Designing a minibinder against a Bdellovibrio DUF19 protein

The target is a DUF19 domain-containing protein from Bdellovibrio sp., or possibly one domain of it. Its sequence is: MSVIYKSLILFGLILTAGFAQAKPFTACIQDTQIKHRMERDESIQACFKTHKAFLGSDNCFNQVRNLREAQQSANLSESLKFICFYEASIFQNIKTCLIRADEFKNADNHDEAVFHCYKQFQDKLTKKECNDTAKKLIYPAKKDYLLQHCANNY

The binder is a helical miniprotein of 90 residues, which starts as: GLSDEQIRNQLAVVARALKAATERLGRPVTSDELEEIARRVLEAYAQVMDLSPPDVDEASVEKFLRLARAMKAWYDKHGGDPVDFLNQLD

A model of the two together, with the target as the first chain:
């Protein structure tokens, strides 16, 4: 056995270990299936957090939509969407951000996401874009507040 | 914490929302409905102004809600415009 053969085995192990340390998202989700429901749901959230850069915005939300556990639990679904929106997404403009804010079904989560979009882009908005953002808010008191703010400051 | 001017300005927003809600419902708002209106106004204010817990402390929130409840009680009794409650605080 040559030193080259042992060096190739060691190099292959190092390279494989480098990739194997980042368990694929699908395998991460599969490994949660044997856990008790509460532990399973926490582990699913950890999978999304660990793989947020790989998933990106569109794929992250698609994974939530297609996940049976999220279809069966509004709390889990909203928690995973939170990860997708705040951790996996980089929004290029207000329109893209507001489209993803609509993924939230809970009114508090939805309006918080809309305000996040406003704050991220507030220095780049026209008055019309400010008003259109405010109109996305579900709570009437918050909608009226932001509309008045747009009128006074844009 | 929030200044008296900040609290008064946001109570004026609550007054407008309180009047509009009363007219839409055709009845006085409940205490829970008022508290929801007041909390949503303050949340929107904090979001727009980028305020954090040291600025929006528990004492400021309690003072704001206490005054909002007093304004509702005044408005339920007197009618008219709930902003007039604020004019009487001076």
């Amino acid at each position: 056995m040559s030193v080259i053969y042992k060096s190739l085995i060691l190099f292959g192990l190092i390279l494989t270990a480098g990739f194997a340390q980042a368990k694929p998202f699908t395998a991460c989700i599969q490994d949660t299936q044997i856990k008790h429901r509460m532990e399973r749901d926490e582990s699913i959230q950890a999978c999304f957090k660990t793989h947020k850069a790989f998933l990106g915005s569109d794929n992250c939300f698609n994974q939530v939509r297609n996940l049976r556990e999220a279809q069966q639990s509004a709390n889990l679904s909203e928690s995973l969407k939170f990860i997708c929106f705040y951790e996996a997404s980089i929004f290029q403009n207000i329109k893209t951000c507001l489209i993803r804010a609509d993924e939230f079904k809970n009114a508090d989560n939805h309006d918080e996401a809309v305000f996040h979009c406003y704050k991220q882009f507030q220095d780049k908005l026209t008055k019309k874009e400010c008003n259109d953002t405010a109109k996305k808010l579900i709570y009437p008191a918050k909608k009226d507040y932001l509309l008045q703010h747009c009128a006074n400051n844009y | 914490g929030l200044s008296d001017e900040q609290i008064r300005n946001q109570l004026a927003v609550v007054a407008r929302a309180l009047k509009a809600a009363t007219e839409r419902l055709g009845r006085p708002v409940t205490s829970d409905e008022l508290e929801e209106i007041a909390r949503r106004v303050l949340e929107a204010y904090a979001q727009v102004m980028d305020l954090s817990p040291p600025d929006v402390d528990e004492a400021s929130v309690e003072k704001f809600l206490r005054l909002a409840r007093a304004m509702k009680a005044w408005y339920d009794k007197h009618g008219g415009d709930p902003v007039d409650f604020l004019n009487q605080l001076d």

The site on the target is mostly helical, with the rings of Phe115, Tyr139, Tyr145 and His149 lying among charged residues such as Asp108, Lys119 and Lys142. The starting binder meets it with its first two helices. All structures and outcomes here are computed rather than measured, so real binding may differ. Each candidate is made from the best design so far, called the parent, and compared with it.

Could you help me check whether the Q10F candidate is predicted to be a better binder than the parent? No, it is predicted to be a poorer one. Gln10, on the binder's first helix, lies against the target's Tyr145 and forms a hydrogen bond with it. With phenylalanine there, no reliable bound arrangement emerges. Phenylalanine cannot make that hydrogen bond, which may explain the loss, and Gln10 stays.

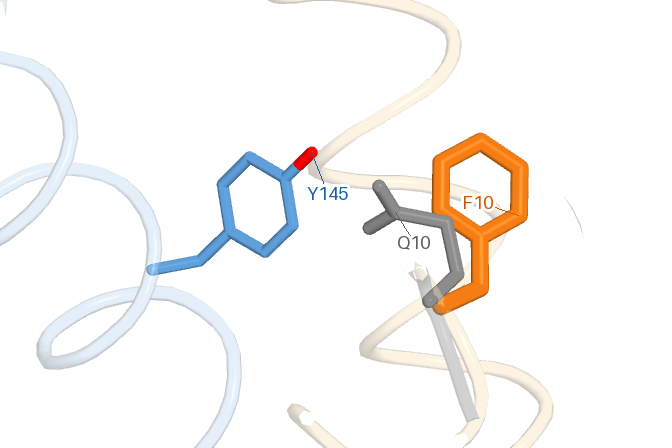
Q10F is laid onto the parent's pose beside target Tyr145, with the old side chain in gray, the new one in orange and the target in blue. Dashes in these pictures mark polar contacts in a single prediction; the text follows the consensus of the predictions, so the two can differ.

True or false: relative to the parent, D50Q is expected to favor binding. True, and by a large margin. Asp50, in a binder loop, only grazes the target's Lys119, whereas Gln50 settles against it. An aspartate might seem the natural partner for a lysine, but the longer, neutral glutamine probably reaches it more easily. This candidate becomes the parent.

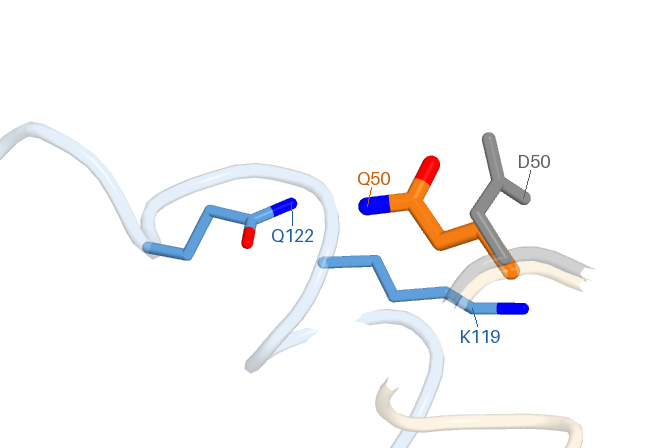
D50Q is shown with target Lys119 and Gln122.

Is predicted binding impaired by R40Y together with A44M? Yes, severely. On the binder's second helix, Arg40 makes a salt bridge to the target's Asp108, hydrogen-bonds to Tyr139 and rests against Tyr139, Ala141 and Lys142. Binder Ala44 sits against the target's Lys142 and Tyr145. The candidate cannot be placed on the target with confidence. Lost polar contacts, crowding by methionine or both could be responsible, and neither replacement is kept.

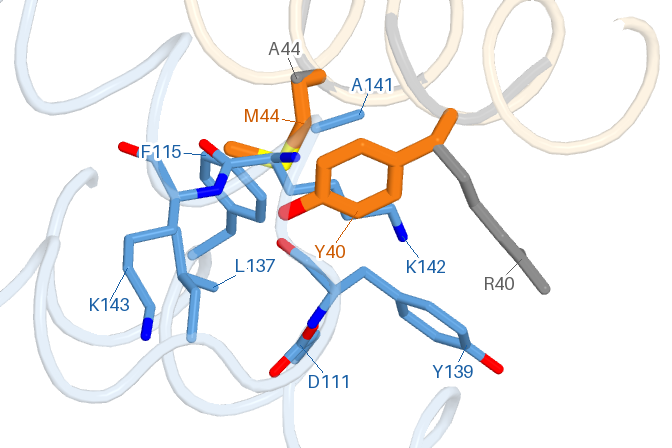
R40Y and A44M are laid onto the parent's pose among target residues including Phe115, Tyr139, Ala141 and Lys142.

Where does the L25R candidate stand relative to the parent in predicted binding? About level with it. Position 25, on the binder's first helix, makes no lasting contact with the target as either leucine or arginine, so the new charge seems to have little to act on. The parent is unchanged.

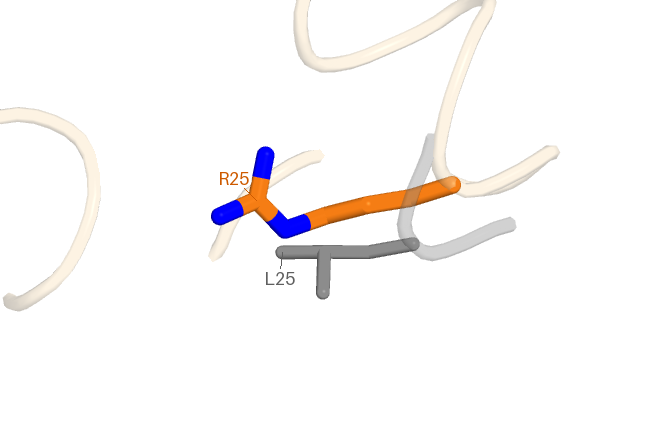
L25R is shown with no target residue near enough to be drawn.

Is the candidate carrying A44W and Q50H expected to bind better than the parent? No, it is expected to bind far more poorly. In the parent, Ala44 touches the target's Lys142 and Tyr145, and Gln50 touches its Lys119. The candidate has no dependable pose. Tryptophan may be too bulky for the space that alanine fills, though its effect cannot be separated from that of the histidine. Both are dropped.

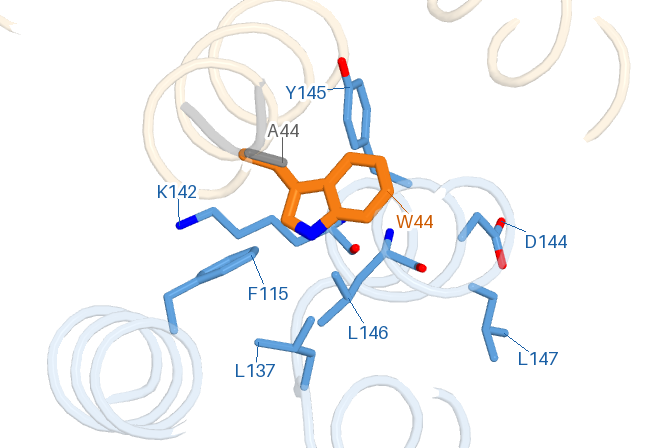
A44W is laid onto the parent's pose near target residues including Phe115, Lys142, Tyr145 and Leu146.

True or false: R40K with V83A would favor binding in the prediction. True. Binder Lys40 keeps the salt bridge to the target's Asp108 and still lies against Tyr139 and the like-charged Lys142, but gives up arginine's hydrogen bond to Tyr139 and its contact with Ala141. Position 83, on the binder's fourth helix, has no consistent target contact before or after. The contacts do not explain the gain, and neither replacement can take sole credit. Both pass into the new parent.

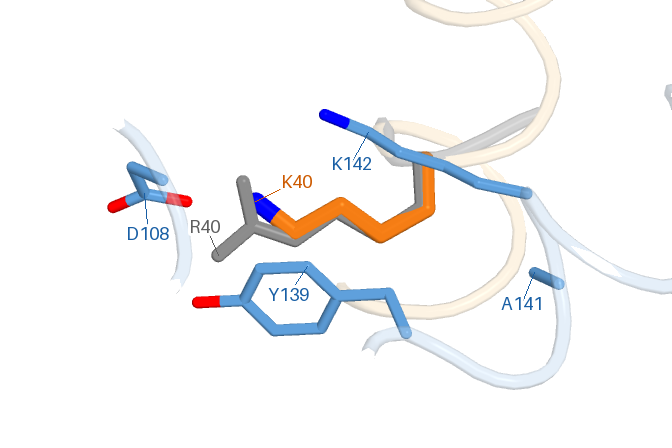
R40K is shown with target Asp108, Tyr139, Ala141 and Lys142.

Do A44Y and V48Y together impair modelled binding? Yes, greatly. Ala44 and Val48 lie a turn apart on the binder's second helix, both against the target's Tyr145, with Ala44 also meeting Lys142 and Val48 meeting His149. With tyrosines at both positions, no convincing complex forms. The large rings plausibly overfill a closely fitting surface, and the parent stays as it is.

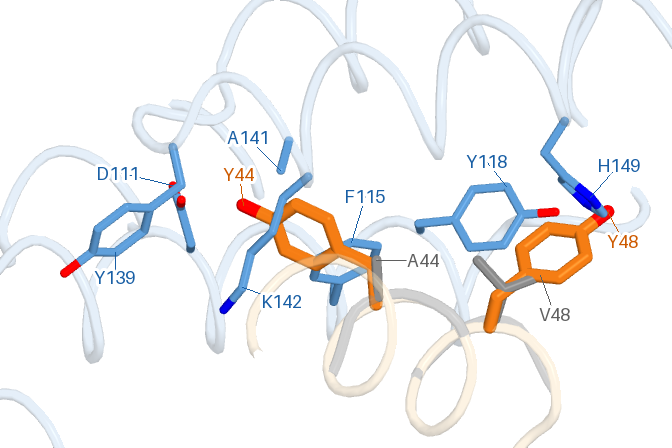
A44Y and V48Y are laid onto the parent's pose near target residues including Phe115, Tyr118, Lys142 and His149.

Would you tell me where V13A stands against the parent in computed binding? Ahead of it. On the binder's first helix, Ala13 touches the target's Tyr145, as valine does in the parent. New contacts appear further along, where binder Arg16 forms a salt bridge with the target's Asp144 and leans on Gln148, and binder Ala17 meets the target's Ala141. The smaller side chain may let this helix settle closer. V13A is carried forward.

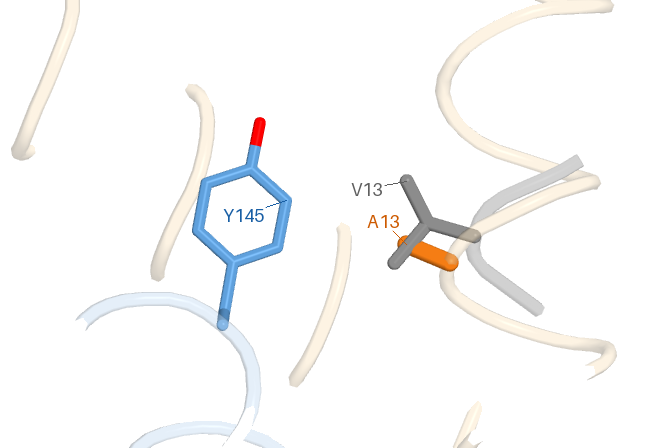
V13A is shown with target Tyr145.

Can you check whether Q47M makes a better binder than the parent in the prediction? No, it makes a much poorer one. Gln47, on the binder's second helix, rests on the target's Phe115 and hydrogen-bonds to Lys119. Methionine still meets Phe115 and also touches Glu112, but the hydrogen bond is gone. Nonpolar contact with a glutamate appears to be a poor exchange for that bond, and Gln47 is retained.

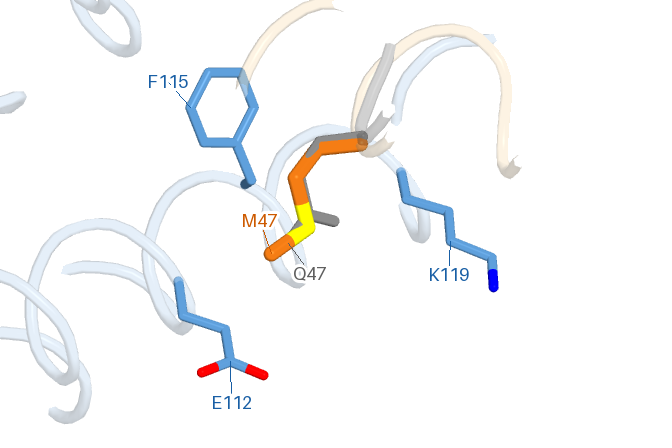
Q47M is shown with target Glu112, Phe115 and Lys119.

True or false: R24A combined with I37V is predicted to favor binding. False; the pair is predicted to disfavor it strongly. Arg24, on the binder's first helix, only brushes the target's Pro140, and Ile37, on the second, only just reaches its Ala141. Yet shortening both leaves the binder without a trustworthy placement. Such light contacts do not account for so large a loss, and the pair is set aside.

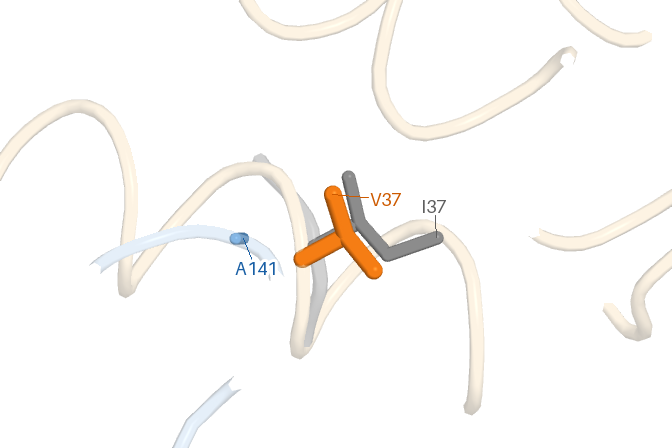
I37V is laid onto the parent's pose beside target Ala141.

Is binding expected to suffer from Y45L? Yes, heavily. Tyr45, on the binder's second helix, lies against the target's Tyr145, and so does leucine in its place. The contact partner alone therefore does not explain the result, but a flat aromatic ring may fit the target's ring, or support the neighboring binder residues, better than a branched side chain. Tyr45 stays.

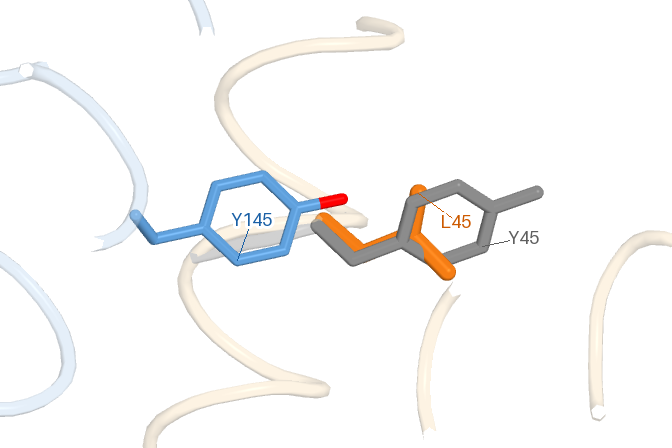
Y45L is shown with target Tyr145.

How does the A17G candidate compare with the parent in modelled binding? The two are roughly level. Ala17, on the binder's first helix, touches the target's Ala141, while glycine has no regular contact there. The alanine's methyl group seems to contribute little, but removing it brings no advantage, so the parent keeps Ala17.

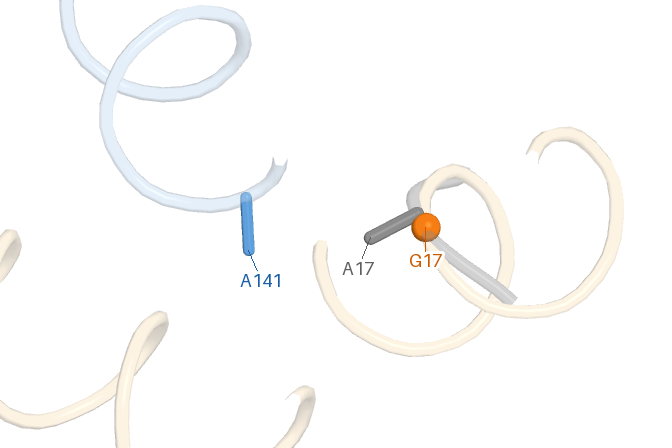
A17G is shown with target Ala141.

Is the candidate with L25R and K40H predicted to be a better binder than the parent? Yes, it is. Binder His40 still lies against the target's Tyr139 and Lys142. It loses the salt bridge to Asp108, but being mostly neutral, it no longer holds a positive charge beside Lys142. Elsewhere, binder Arg24 now rests on the target's Pro140, and binder Glu43 is no longer close to the like-charged target Asp108.

Binder Arg25 makes no persistent contact, and L25R alone makes little difference to an earlier parent. Histidine is thus the likelier source of the gain, perhaps because it eases repulsion. Both replacements enter the new parent.

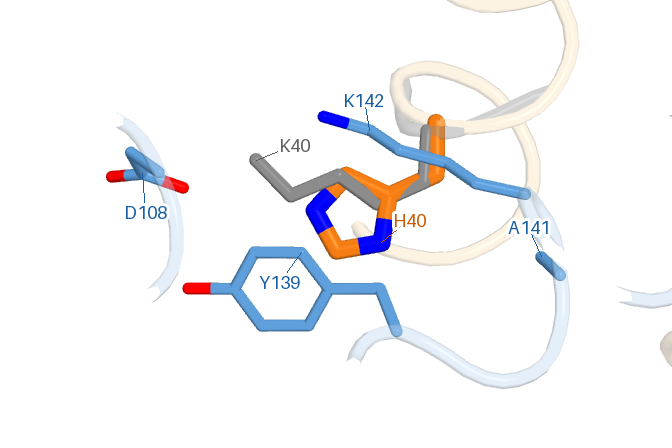
K40H is shown with target Asp108, Tyr139, Ala141 and Lys142.

True or false: relative to the parent, A44Q would favor computed binding. False; it would disfavor it sharply. Binder Ala44 nestles among the target's Phe115, Lys142 and Tyr145, and with glutamine no credible bound pose is found. Because this replacement comes alone, the loss can be traced to position 44, where a longer, polar side chain probably has no room.

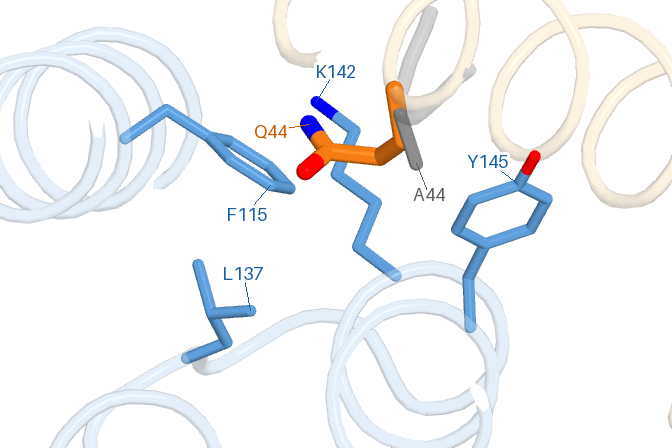
A44Q is laid onto the parent's pose with target Phe115, Leu137, Lys142 and Tyr145.

Does A44L impair predicted binding? Yes, drastically. Leucine's hydrophobic side chain might seem suited to the target's Phe115, Tyr145 and the carbon chain of Lys142, which surround binder Ala44, but the binder's placement again becomes uncertain. Since polar and nonpolar replacements both fail here, size is the likely obstacle. Ala44 remains.

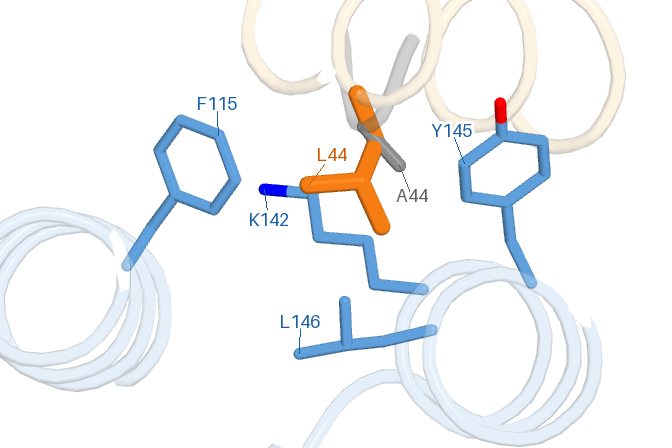
A44L is shown with target Phe115, Lys142, Tyr145 and Leu146.

Where do A17R and E36L together leave expected binding relative to the parent? Far behind. Binder Arg17 keeps alanine's contact with the target's Ala141 and adds a salt bridge to Asp144. On the binder's second helix, Leu36 loses the faint contact that Glu36 has with the target's Tyr139, and elsewhere binder Arg24 comes away from the target's Pro140. The long arginine may shift the first helix, or the glutamate may matter more than its contact suggests. The new salt bridge does not make up for the loss, and neither replacement is kept.

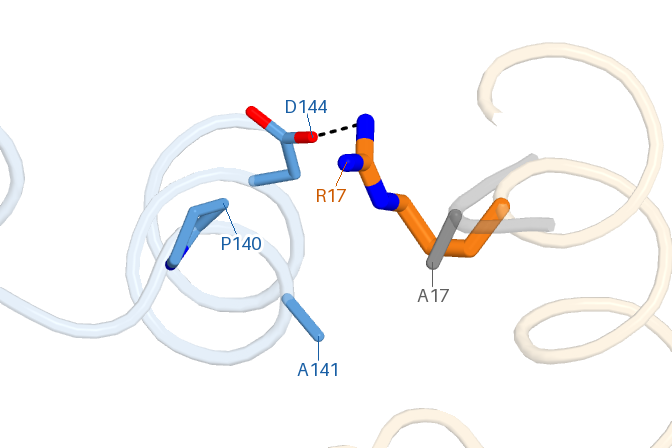
A17R is shown with target Pro140, Ala141 and Asp144.

Would you check whether the Y45F candidate is modelled as a better binder than the parent? No, they are on par. Binder Phe45 lies against the target's Tyr145, as tyrosine does. Taken with the large loss for leucine, this suggests that the aromatic ring matters and the hydroxyl is dispensable. The parent keeps Tyr45.

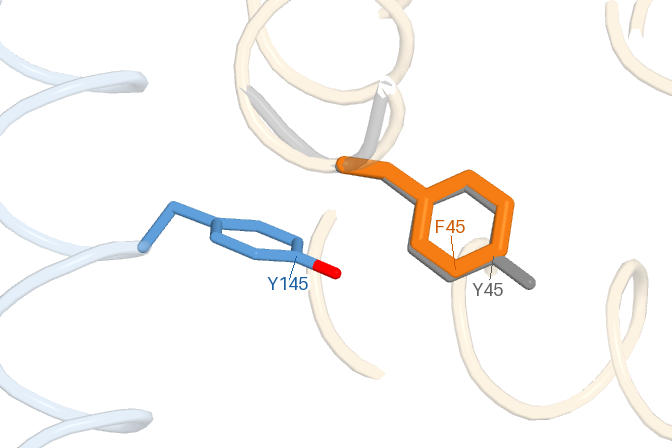
Y45F is shown with target Tyr145.

The best design overall is the one that results from L25R and K40H. It differs from the start by V13A, L25R, R40H, D50Q and V83A, has a confidently modelled interface, and is predicted to bind far better than the starting design. Its sequence is: GLSDEQIRNQLAAVARALKAATERRGRPVTSDELEEIARHVLEAYAQVMQLSPPDVDEASVEKFLRLARAMKAWYDKHGGDPADFLNQLD

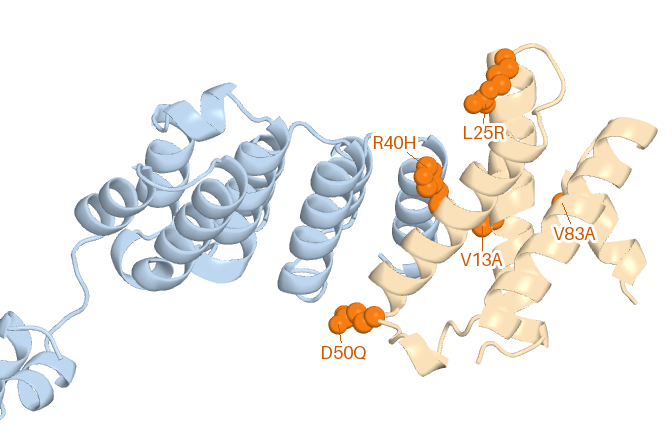
The whole final complex is shown with the target in pale blue, the binder in pale orange and the side chains that differ from the start as orange spheres.

Against this target, the predictions favor a binder that fits closely around the target's Tyr145, using binder positions 10, 13, 41, 44, 45 and 48. Position 10 does better with a hydrogen-bonding glutamine than with phenylalanine, positions 13 and 44 with a small alanine, and position 45 with an aromatic ring, either tyrosine or phenylalanine. Valines at 41 and 48 complete this patch, though neither is tested alone.

Around that center, the predictions favor glutamines at binder positions 47 and 50, the first touching the target's Phe115 and hydrogen-bonding to Lys119, the second lying against the same lysine. Beside the target's Lys142, the favored design has a glutamate at 43 for a salt bridge and a mostly neutral histidine at 40. Binder position 25 accepts leucine or arginine, and position 17 alanine or glycine.

The predictions argue against enlarging binder Ala44, exchanging the glutamines at 10 and 47 for nonpolar residues, or removing the ring at 45. They also disfavor R24A with I37V and A17R with E36L, although the blame within each pair is unresolved. Close fit appears to count for more on this surface than an added salt bridge.